Mutations in an antibody Fv against an AtaL-like protein

The target is an AtaL-like protein from Alphaproteobacteria: MPFTSHKTRIDCAADKLWDMMKDKIRRPDKYVPGVIDVEIVQEFGPDSVERRMVAKDGDGQKTVHETITADDATRTVIFKLKDDPDYTGYVINMIFEEDGVVELDYTMHWTQKDPTKSLSEPDWAKAIEGAVRHAKDLAEGKAGAA

The starting Fv, numbered sequentially along each chain (H: heavy, L: light; target residues take no prefix): VH: QVQLQESGPGLVKPSETLSLTCTVSGFPVSEYNWHWVRQAPGKGLEWLGVILLNGGTRYNTPFTSRLTISVDTSKNQFSLKLSSVTAADTAVYYCARNRSSALSHWGQGTLVTVSS VL: EIVLTQSPDFQSVTPKEKVTITCRASQSVLSSLHWYQQKPDQSPKLLIKHAEDLMSGIPSRFSGSGSGTDFTLTINSLEAEDAATYYCQQRYSAPRTFGQGTKLEIK

Backbone model:
């Protein structure tokens, strides 16, 4: 049962980081390594969508369907899995700001639907850590973000 | 390679229904979001609506009571019906494919004239 | 709904000049702003997606910048073939809206 979280300090204004986290909803290919294709399946509002995303998975690819909601008041985005054959669960992006310190947390909690199946599991902890590090590099102007 | 082609009558009488079809080649119509956009002579682009992957539709506010967008997967087509037309609906009508938030591929466009 | 206002409406330009077109949104659209070129009697063509991402096959003299409410399309050395009408479009919030267009003429 994969549960993993990574939090790091971001040297960036909280509002700028929040704009980036919301931008990722429609533009995950900029913020998530290995994303090949993105389509919005349904729109419930500017901050609430159903999304289909295709990403590299070793020598192949994986399609991920998600219902995504962003909340400005808590600076939180939840990415909930939808109709995945193997897993149910979510990823949450959270921004914390206290005493001028801004932090970004990605928390993933996926539960295998059939616990009796042996699934090949990627290193979810390294993937989440890598995603947070990439977001940090983009926010701080150290990666090839525009 | 994706290609889109609009077809339908070029002349429609006032109060009748304008009906257009976009034929898609290169990709299944079921795998993308499909848009209709129009352009009155000498005017700018006006977004009409979209049919999404799940079959859901969104229409621009002035058209919500008159516009229907539908898909026919067996023919790999999607269609527009605009009821109760007036001269103000005279325009070139375009179908377009959405990819990654942008309208990446456009049909050639077809002029529809509303005249008695 | 989000209104996009382009400036200028029309511009008569000389080849090799630098041309700048602006698009202002009535509220933030983040980077969900796209630019289209429409030559006379042709369909629109996507030039730039997400404010600054140049589409494959589009000449490098075209560039885009901006985020939030203020966006710019730049043609860094205009060529005669660039005579067209240019539209911005936002996709942040339904309904999807276009700017009124900017027409460039060569003279």
């Amino acid at each position: 049962m994969p549960f993993t979280s990574h939090k790091t300090r971001i040297d960036c204004a909280a509002d700028k980081l929040w704009d980036m986290m919301k931008d990722k909803i429609r533009r995950p290919d900029k913020y998530v390594p290995g994303v090949i294709d993105v389509e919005i399946v349904q729109e419930f509002g500017p901050d609430s969508v159903e999304r289909r995303m295709v990403a590299k998975d070793g020598d192949g690819q994986k399609t991920v369907h998600e219902t995504i909601t962003a909340d400005d008041a808590t600076r939180t985005v939840i990415f909930k899995l939808k109709d995945d054959p193997d897993y149910t669960g979510y990823v949450i992006n959270m921004i914390f700001e206290e005493d001028g310190v801004v932090e970004l947390d990605y928390t993933m909690h996926w539960t295998q639907k059939d616990p009796t199946k042996s699934l090949s599991e990627p290193d979810w902890a390294k993937a989440i850590e890598g995603a947070v590090r990439h977001a940090k590099d983009l926010a701080e102007g150290k990666a090839g973000a525009a | 390679q994706v290609q889109l082609q609009e077809s339908g009558p070029g002349l429609v009488k006032p109060s009748e229904t304008l009906s257009l079809t976009c034929t898609v080649s290169g990709f299944p119509v079921s795998e993308y979001n499909w848009h209709w956009v129009r352009q009155a002579p000498g005017k700018g682009l006006e977004w009409l609506g979209v049919i999404l992957l799940n079959g859901g539709t969104r229409y621009n506010t002035p058209f919500t009571s008159r516009l229907t967008i539908s898909v026919d997967t067996s023919k790999n087509q999607f269609s527009l019906k605009l009821s109760s037309v007036t001269a103000a609906d005279t325009a070139v009508y375009y179908c377009a494919r959405n990819r990654s938030s942008a309208l990446s591929h456009w049909g050639q466009g077809t002029l529809v004239t509303v005249s008695s | 709904e989000i209104v996009l206002t382009q400036s200028p409406d029309f511009q008569s330009v000389t080849p090799k000049e630098k041309v700048t077109i602006t698009c202002r949104a009535s509220q933030s659209v983040l980077s969900s702003l796209h630019w289209y070129q429409q030559k006379p009697d042709q369909s629109p063509k996507l030039l730039i997606k997400h404010a600054e991402d140049l589409m494959s096959g589009i000449p490098s003299r075209f560039s885009g910048s901006g985020s939030g409410t203020d966006f710019t399309l730049t043609i860094n050395s205009l060529e005669a073939e660039d005579a067209a009408t240019y539209y911005c479009q936002q996709r942040y919030s339904a309904p999807r809206t276009f700017g009124q267009g900017t027409k460039l003429e060569i003279k």

All structures and binding outcomes here are computed predictions, with no measured affinities behind them.

Round 1. Q: Is L:Y92V, in CDR-L3, predicted to help or harm binding? A: To harm it, severely. In the starting design, L:Tyr92 hydrogen-bonds to the target's Lys22 and Asp47 and rests against Pro46. With valine, the complex cannot be modelled with confidence. Valine has neither the hydroxyl nor the reach of the ring, which probably explains the loss. The starting sequence remains the working design.

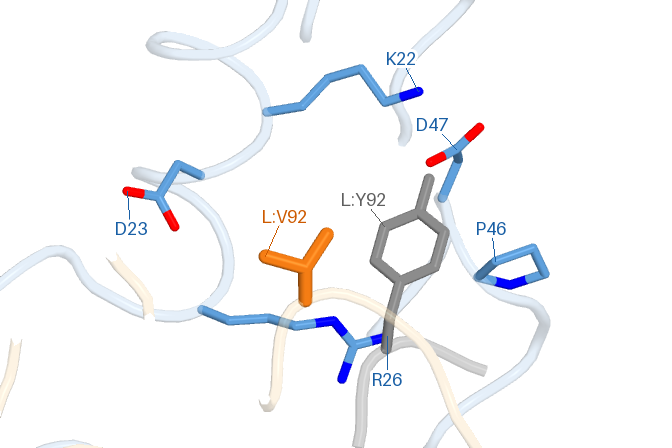
L:Y92V is shown near Lys22, Pro46 and Asp47, with the old side chain gray, the new one orange and target residues blue. Only one of the repeated predictions is pictured each time, with dashes for its possible hydrogen bonds; only those that persist from model to model count as bonds in the text.

Round 2. Q: Where is L:S31H, in CDR-L1, predicted to land relative to the working design? A: Far below it. L:Ser31 forms hydrogen bonds with Asp23 and Arg27, whereas the histidine variant yields no reliable binding arrangement. An imidazole ring may be too bulky for a spot that suits a small hydroxyl. Serine stays.

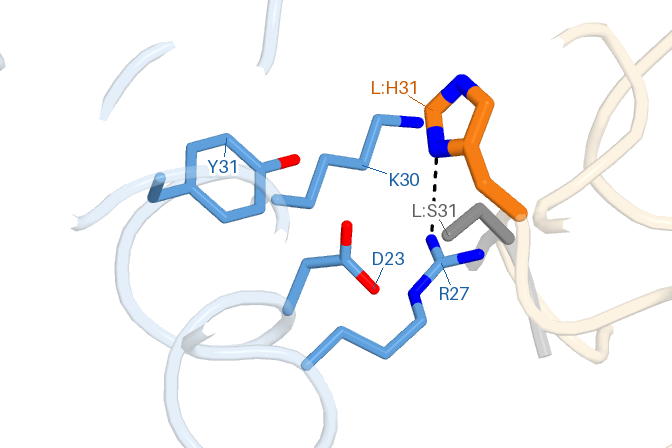
L:S31H is shown with the target's Asp23, Arg27, Lys30 and Tyr31.

Round 3. Q: Is L:S31N expected to enhance or reduce affinity? A: It is expected to reduce it greatly. Asparagine is smaller than histidine and can both donate and accept hydrogen bonds, yet the Fv's placement again becomes uncertain. Polarity alone seems insufficient: bonding to Asp23 and Arg27 probably depends on serine's short length and geometry. The mutation is dropped.

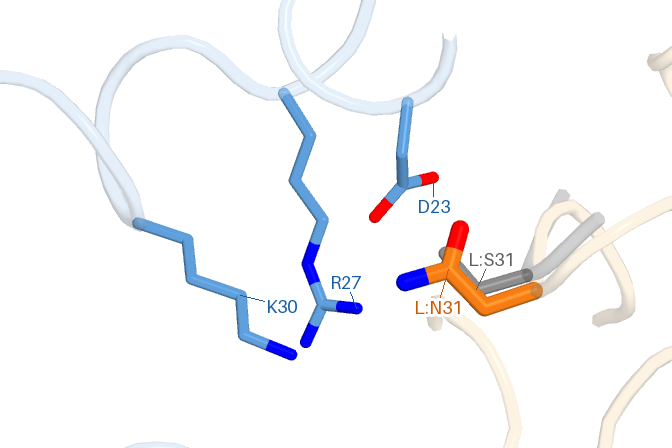
L:S31N, laid onto the earlier design's pose, is shown with the target's Asp23, Arg27 and Lys30.

Round 4. Q: Does L:A94F, in CDR-L3, help or harm predicted binding? A: It helps, by a wide margin. Alanine only grazes Glu43, while phenylalanine packs against it. Elsewhere, L:Arg96 gains a salt bridge to Glu43, and L:Arg91 no longer holds its positive charge close to Arg26. The ring plausibly fills space along the glutamate's carbon chain and settles the loop into better charge pairing. L:A94F enters the working design.

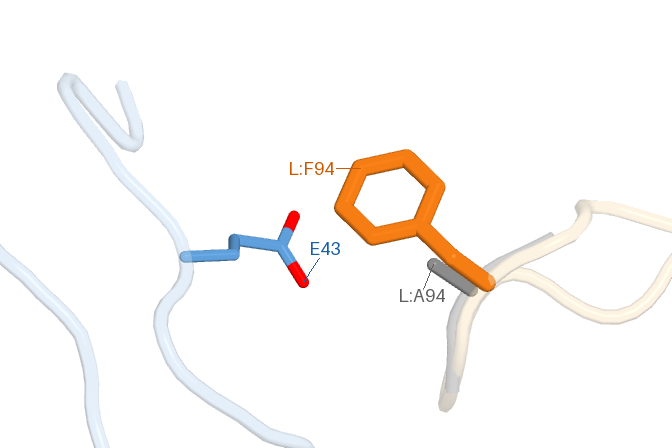
L:A94F is shown with the target's Glu43.

Round 5. Q: Where does H:L53I, in CDR-H2, land against the working design in the predictions? A: Above it. Leucine and isoleucine both lie against Val41, a hydrophobic partner on a target strand. The new contacts are all on the light chain: a backbone hydrogen bond from L:Ser31 to Asp23, a salt bridge from L:Glu52 to Lys30, and packing of L:Ser93 against Pro46. Isoleucine's different branching may adjust how the Fv sits, though the local contact does not explain the gain. H:L53I is carried forward.

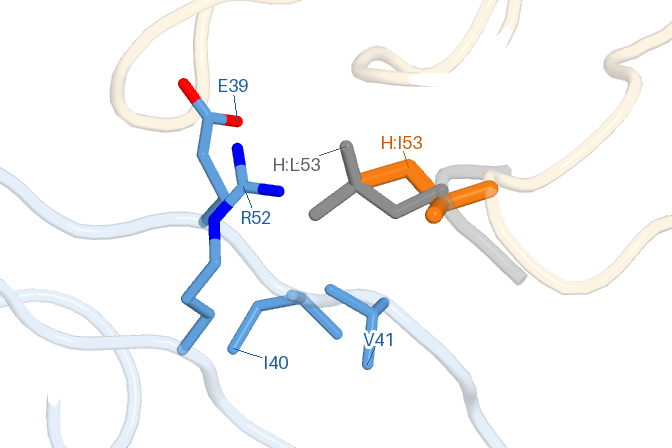
H:L53I is shown with the target's Glu39, Ile40, Val41 and Arg52.

Round 6. Q: Is H:R99H, in CDR-H3, expected to be affinity-enhancing or affinity-reducing? A: It is expected to be neither. In this design, arginine makes only glancing contact with Asp37 and Glu39, and histidine does the same. H:Tyr32 loses its packing against Glu39, with no evident net cost. The long, charged side chain appears to add little here. The working design keeps H:Arg99.

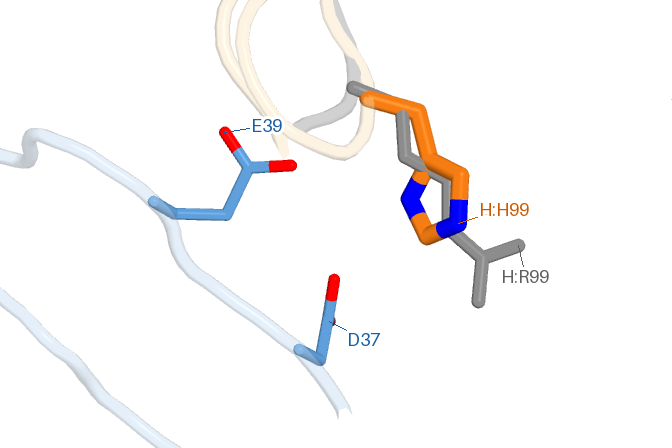
H:R99H is shown with the target's Asp37 and Glu39.

Round 7. Q: Is L:R96P, in CDR-L3, predicted to help or harm binding? A: To harm it badly. L:Arg96 forms a salt bridge with Glu43, while proline makes no lasting target contact. Also lost are the packing of L:Phe94 against Glu43, that of L:Ser93 against Pro46, and the bridge from L:Glu52 to Lys30. The heavy chain gains contacts (H:Leu52 with Val41, H:Arg58 with Glu43, H:Asn98 with Glu39), but they do not compensate. Proline removes the charge and may also distort the loop. Arginine stays.

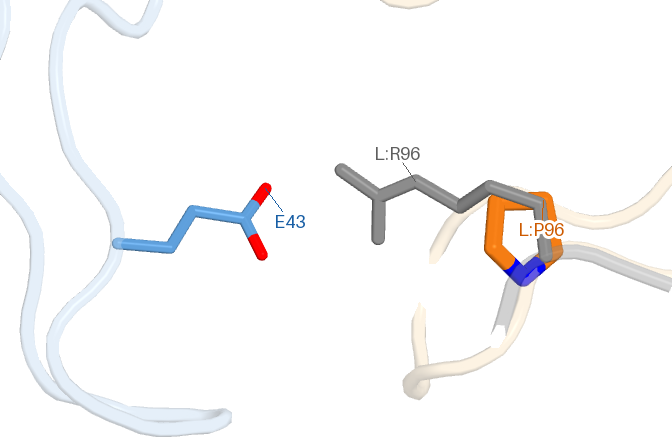
L:R96P is shown with the target's Glu43.

Round 8. Q: Where is H:Y32L, in CDR-H1, computed to land relative to the working design? A: Far below it. Leucine still packs against Glu39, as tyrosine does, but neighbouring H:Glu31 loses its backbone hydrogen bond to Arg52. The aromatic ring may support the loop shape that presents this backbone, although the visible change is small for so large a drop. Tyrosine is retained.

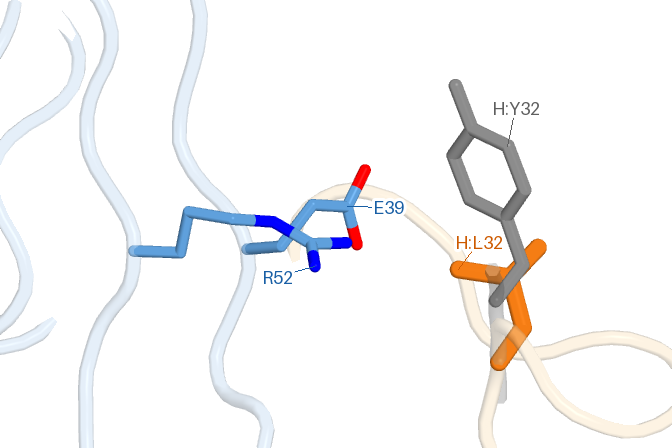
H:Y32L is shown with the target's Glu39 and Arg52.

Round 9. Q: Is L:E52D, in CDR-L2, expected to raise or lower affinity? A: It is expected to do neither. The shorter acid switches its salt bridge from Lys30 to Arg27. Meanwhile L:Asp53 loses its own bridge to Arg27 and comes near the like-charged Asp29, and the hydrogen bonds from L:Ser31 to Arg27 and from L:Tyr92 to Lys22 disappear. The new pairing may offset these losses, but the contacts do not fully explain the even result. L:Glu52 stays.

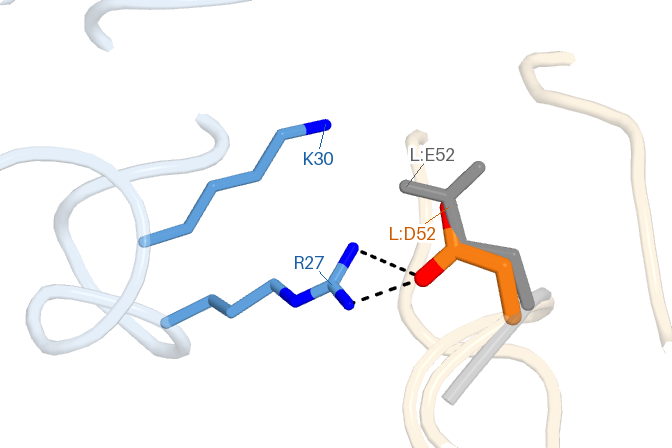
L:E52D is shown with the target's Arg27 and Lys30.

Round 10. Q: Does L:S31G, in CDR-L1, help or harm modelled binding? A: It harms it greatly. Serine's hydrogen bonds to Asp23 and Arg27 give way to faint contact. L:Tyr92 also loses its bond to Lys22, and L:Ser93 comes away from Pro46. New packing of H:Asn54 against Val41 and a backbone bond between H:Ser100 and Val38 do not make up for this. Taken with histidine and asparagine, glycine suggests that the position needs both small size and a hydroxyl. Serine is kept.

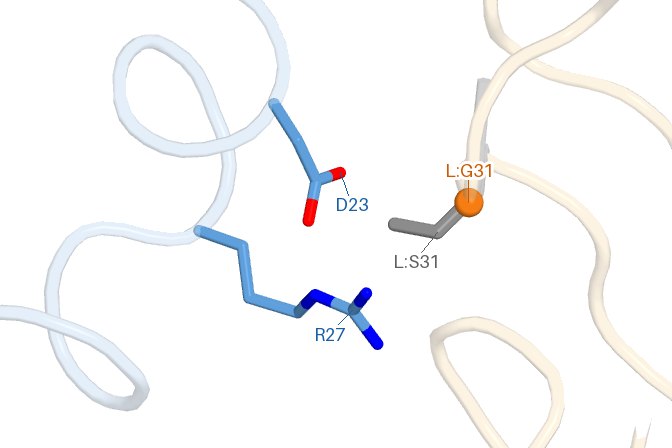
L:S31G is shown with the target's Asp23 and Arg27.

Round 11. Q: Where is L:R91M, in CDR-L3, predicted to land relative to the working design? A: Above it. Both residues have only marginal contact with Arg26, and the one other change is the loss of the hydrogen bond from L:Tyr92 to Lys22, so the contacts do not account for the gain. Possibly methionine keeps a long side chain while removing positive charge from the neighbourhood of Arg26. L:R91M joins the working design.

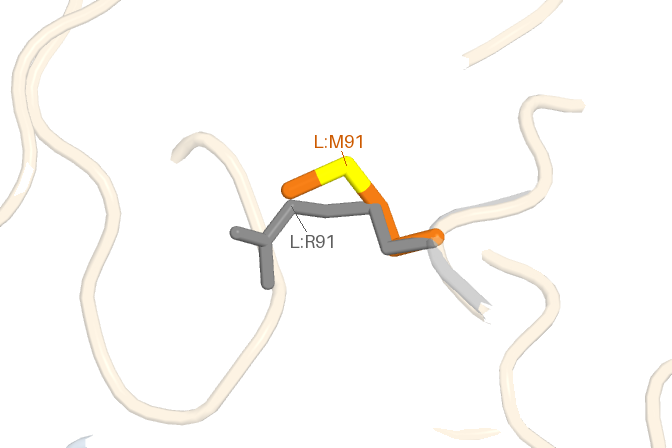
L:R91M is shown with no target residue close enough to be drawn.

Round 12. Q: Is H:S101N, in CDR-H3, expected to enhance or reduce affinity? A: Neither, by prediction. Serine just brushes Arg26 and Ile40. The longer asparagine reaches far enough to pack against Arg26, and H:Asn54 picks up contact with Val41. The added packing may be too slight to matter, or may be offset by the cost of taking an amide out of water. The mutation is not adopted.

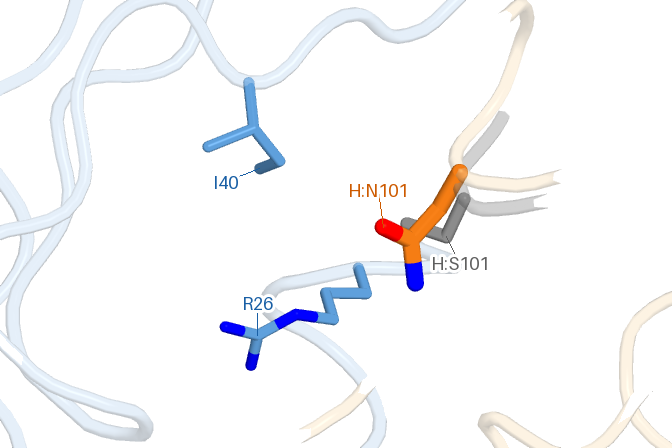
H:S101N is shown with the target's Arg26 and Ile40.

Round 13. Q: Is H:N54V, in CDR-H2, predicted to help or harm binding? A: Neither, really. Asparagine rests against Gln42, and valine against both Gln42 and Val41. H:Ser100 gains a hydrogen bond to the Val38 backbone, while H:Glu31 loses its salt bridge to Arg52. These changes plausibly cancel. H:Asn54 stays.

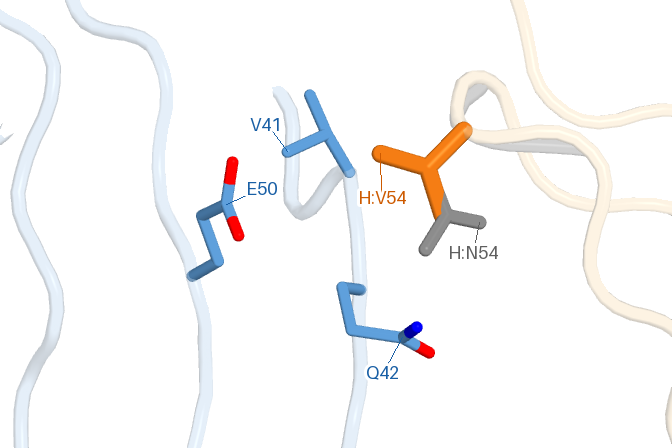
H:N54V is shown with the target's Val41, Gln42 and Glu50.

Round 14. Q: Where is H:R99H predicted to land now that the working design carries L:R91M? A: On par with it. In this background H:Arg99 forms a salt bridge with Asp37, and histidine replaces it with a hydrogen bond to the same residue. As in round 6, either polar side chain seems adequate beside this acid. The working design is unchanged.

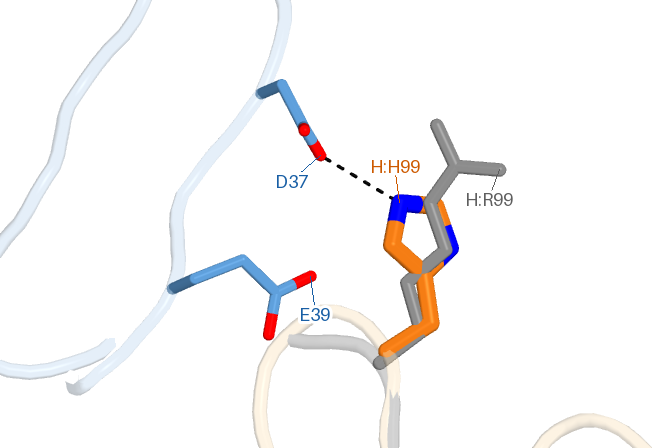
H:R99H is shown beside the target's Asp37 and Glu39.

The best design in the series is H:L53I/L:R91M/L:A94F. It ranks far above the start in predicted binding, and its interface is modelled with confidence.

Its sequence: VH: QVQLQESGPGLVKPSETLSLTCTVSGFPVSEYNWHWVRQAPGKGLEWLGVILINGGTRYNTPFTSRLTISVDTSKNQFSLKLSSVTAADTAVYYCARNRSSALSHWGQGTLVTVSS VL: EIVLTQSPDFQSVTPKEKVTITCRASQSVLSSLHWYQQKPDQSPKLLIKHAEDLMSGIPSRFSGSGSGTDFTLTINSLEAEDAATYYCQQMYSFPRTFGQGTKLEIK

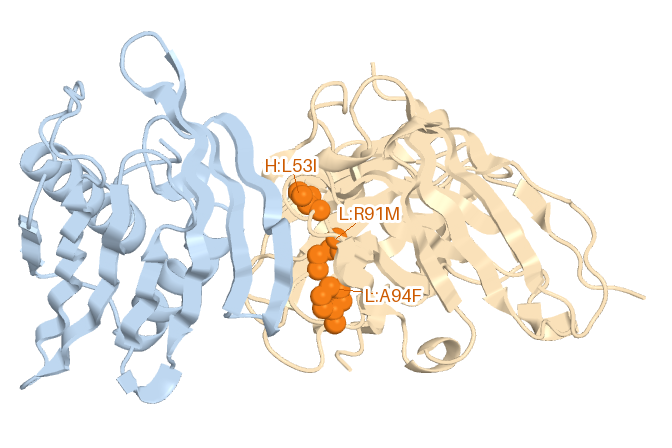
The whole final complex is shown with the target pale blue, the binder pale orange and the side chains that differ from the start as orange spheres.

What does this target want from a binder? At Glu43, the predictions favor a large packing side chain, L:Phe94, together with a positive partner, L:Arg96. At Asp23 and Arg27 they favor the small hydroxyl of L:Ser31, and at Pro46 and Asp47 the ring and hydroxyl of L:Tyr92. Along the strand bearing Glu39 and Val41, they favor aromatic H:Tyr32 and branched, hydrophobic H:Ile53. Neutral L:Met91 is preferred to arginine, perhaps because Arg26 is also positive.

The predictions tolerate histidine for H:Arg99, asparagine for H:Ser101, valine for H:Asn54 and aspartate for L:Glu52, without rewarding any of them. They argue against enlarging or removing the L:Ser31 side chain, trading L:Tyr92 for valine or H:Tyr32 for leucine, and putting proline in place of L:Arg96.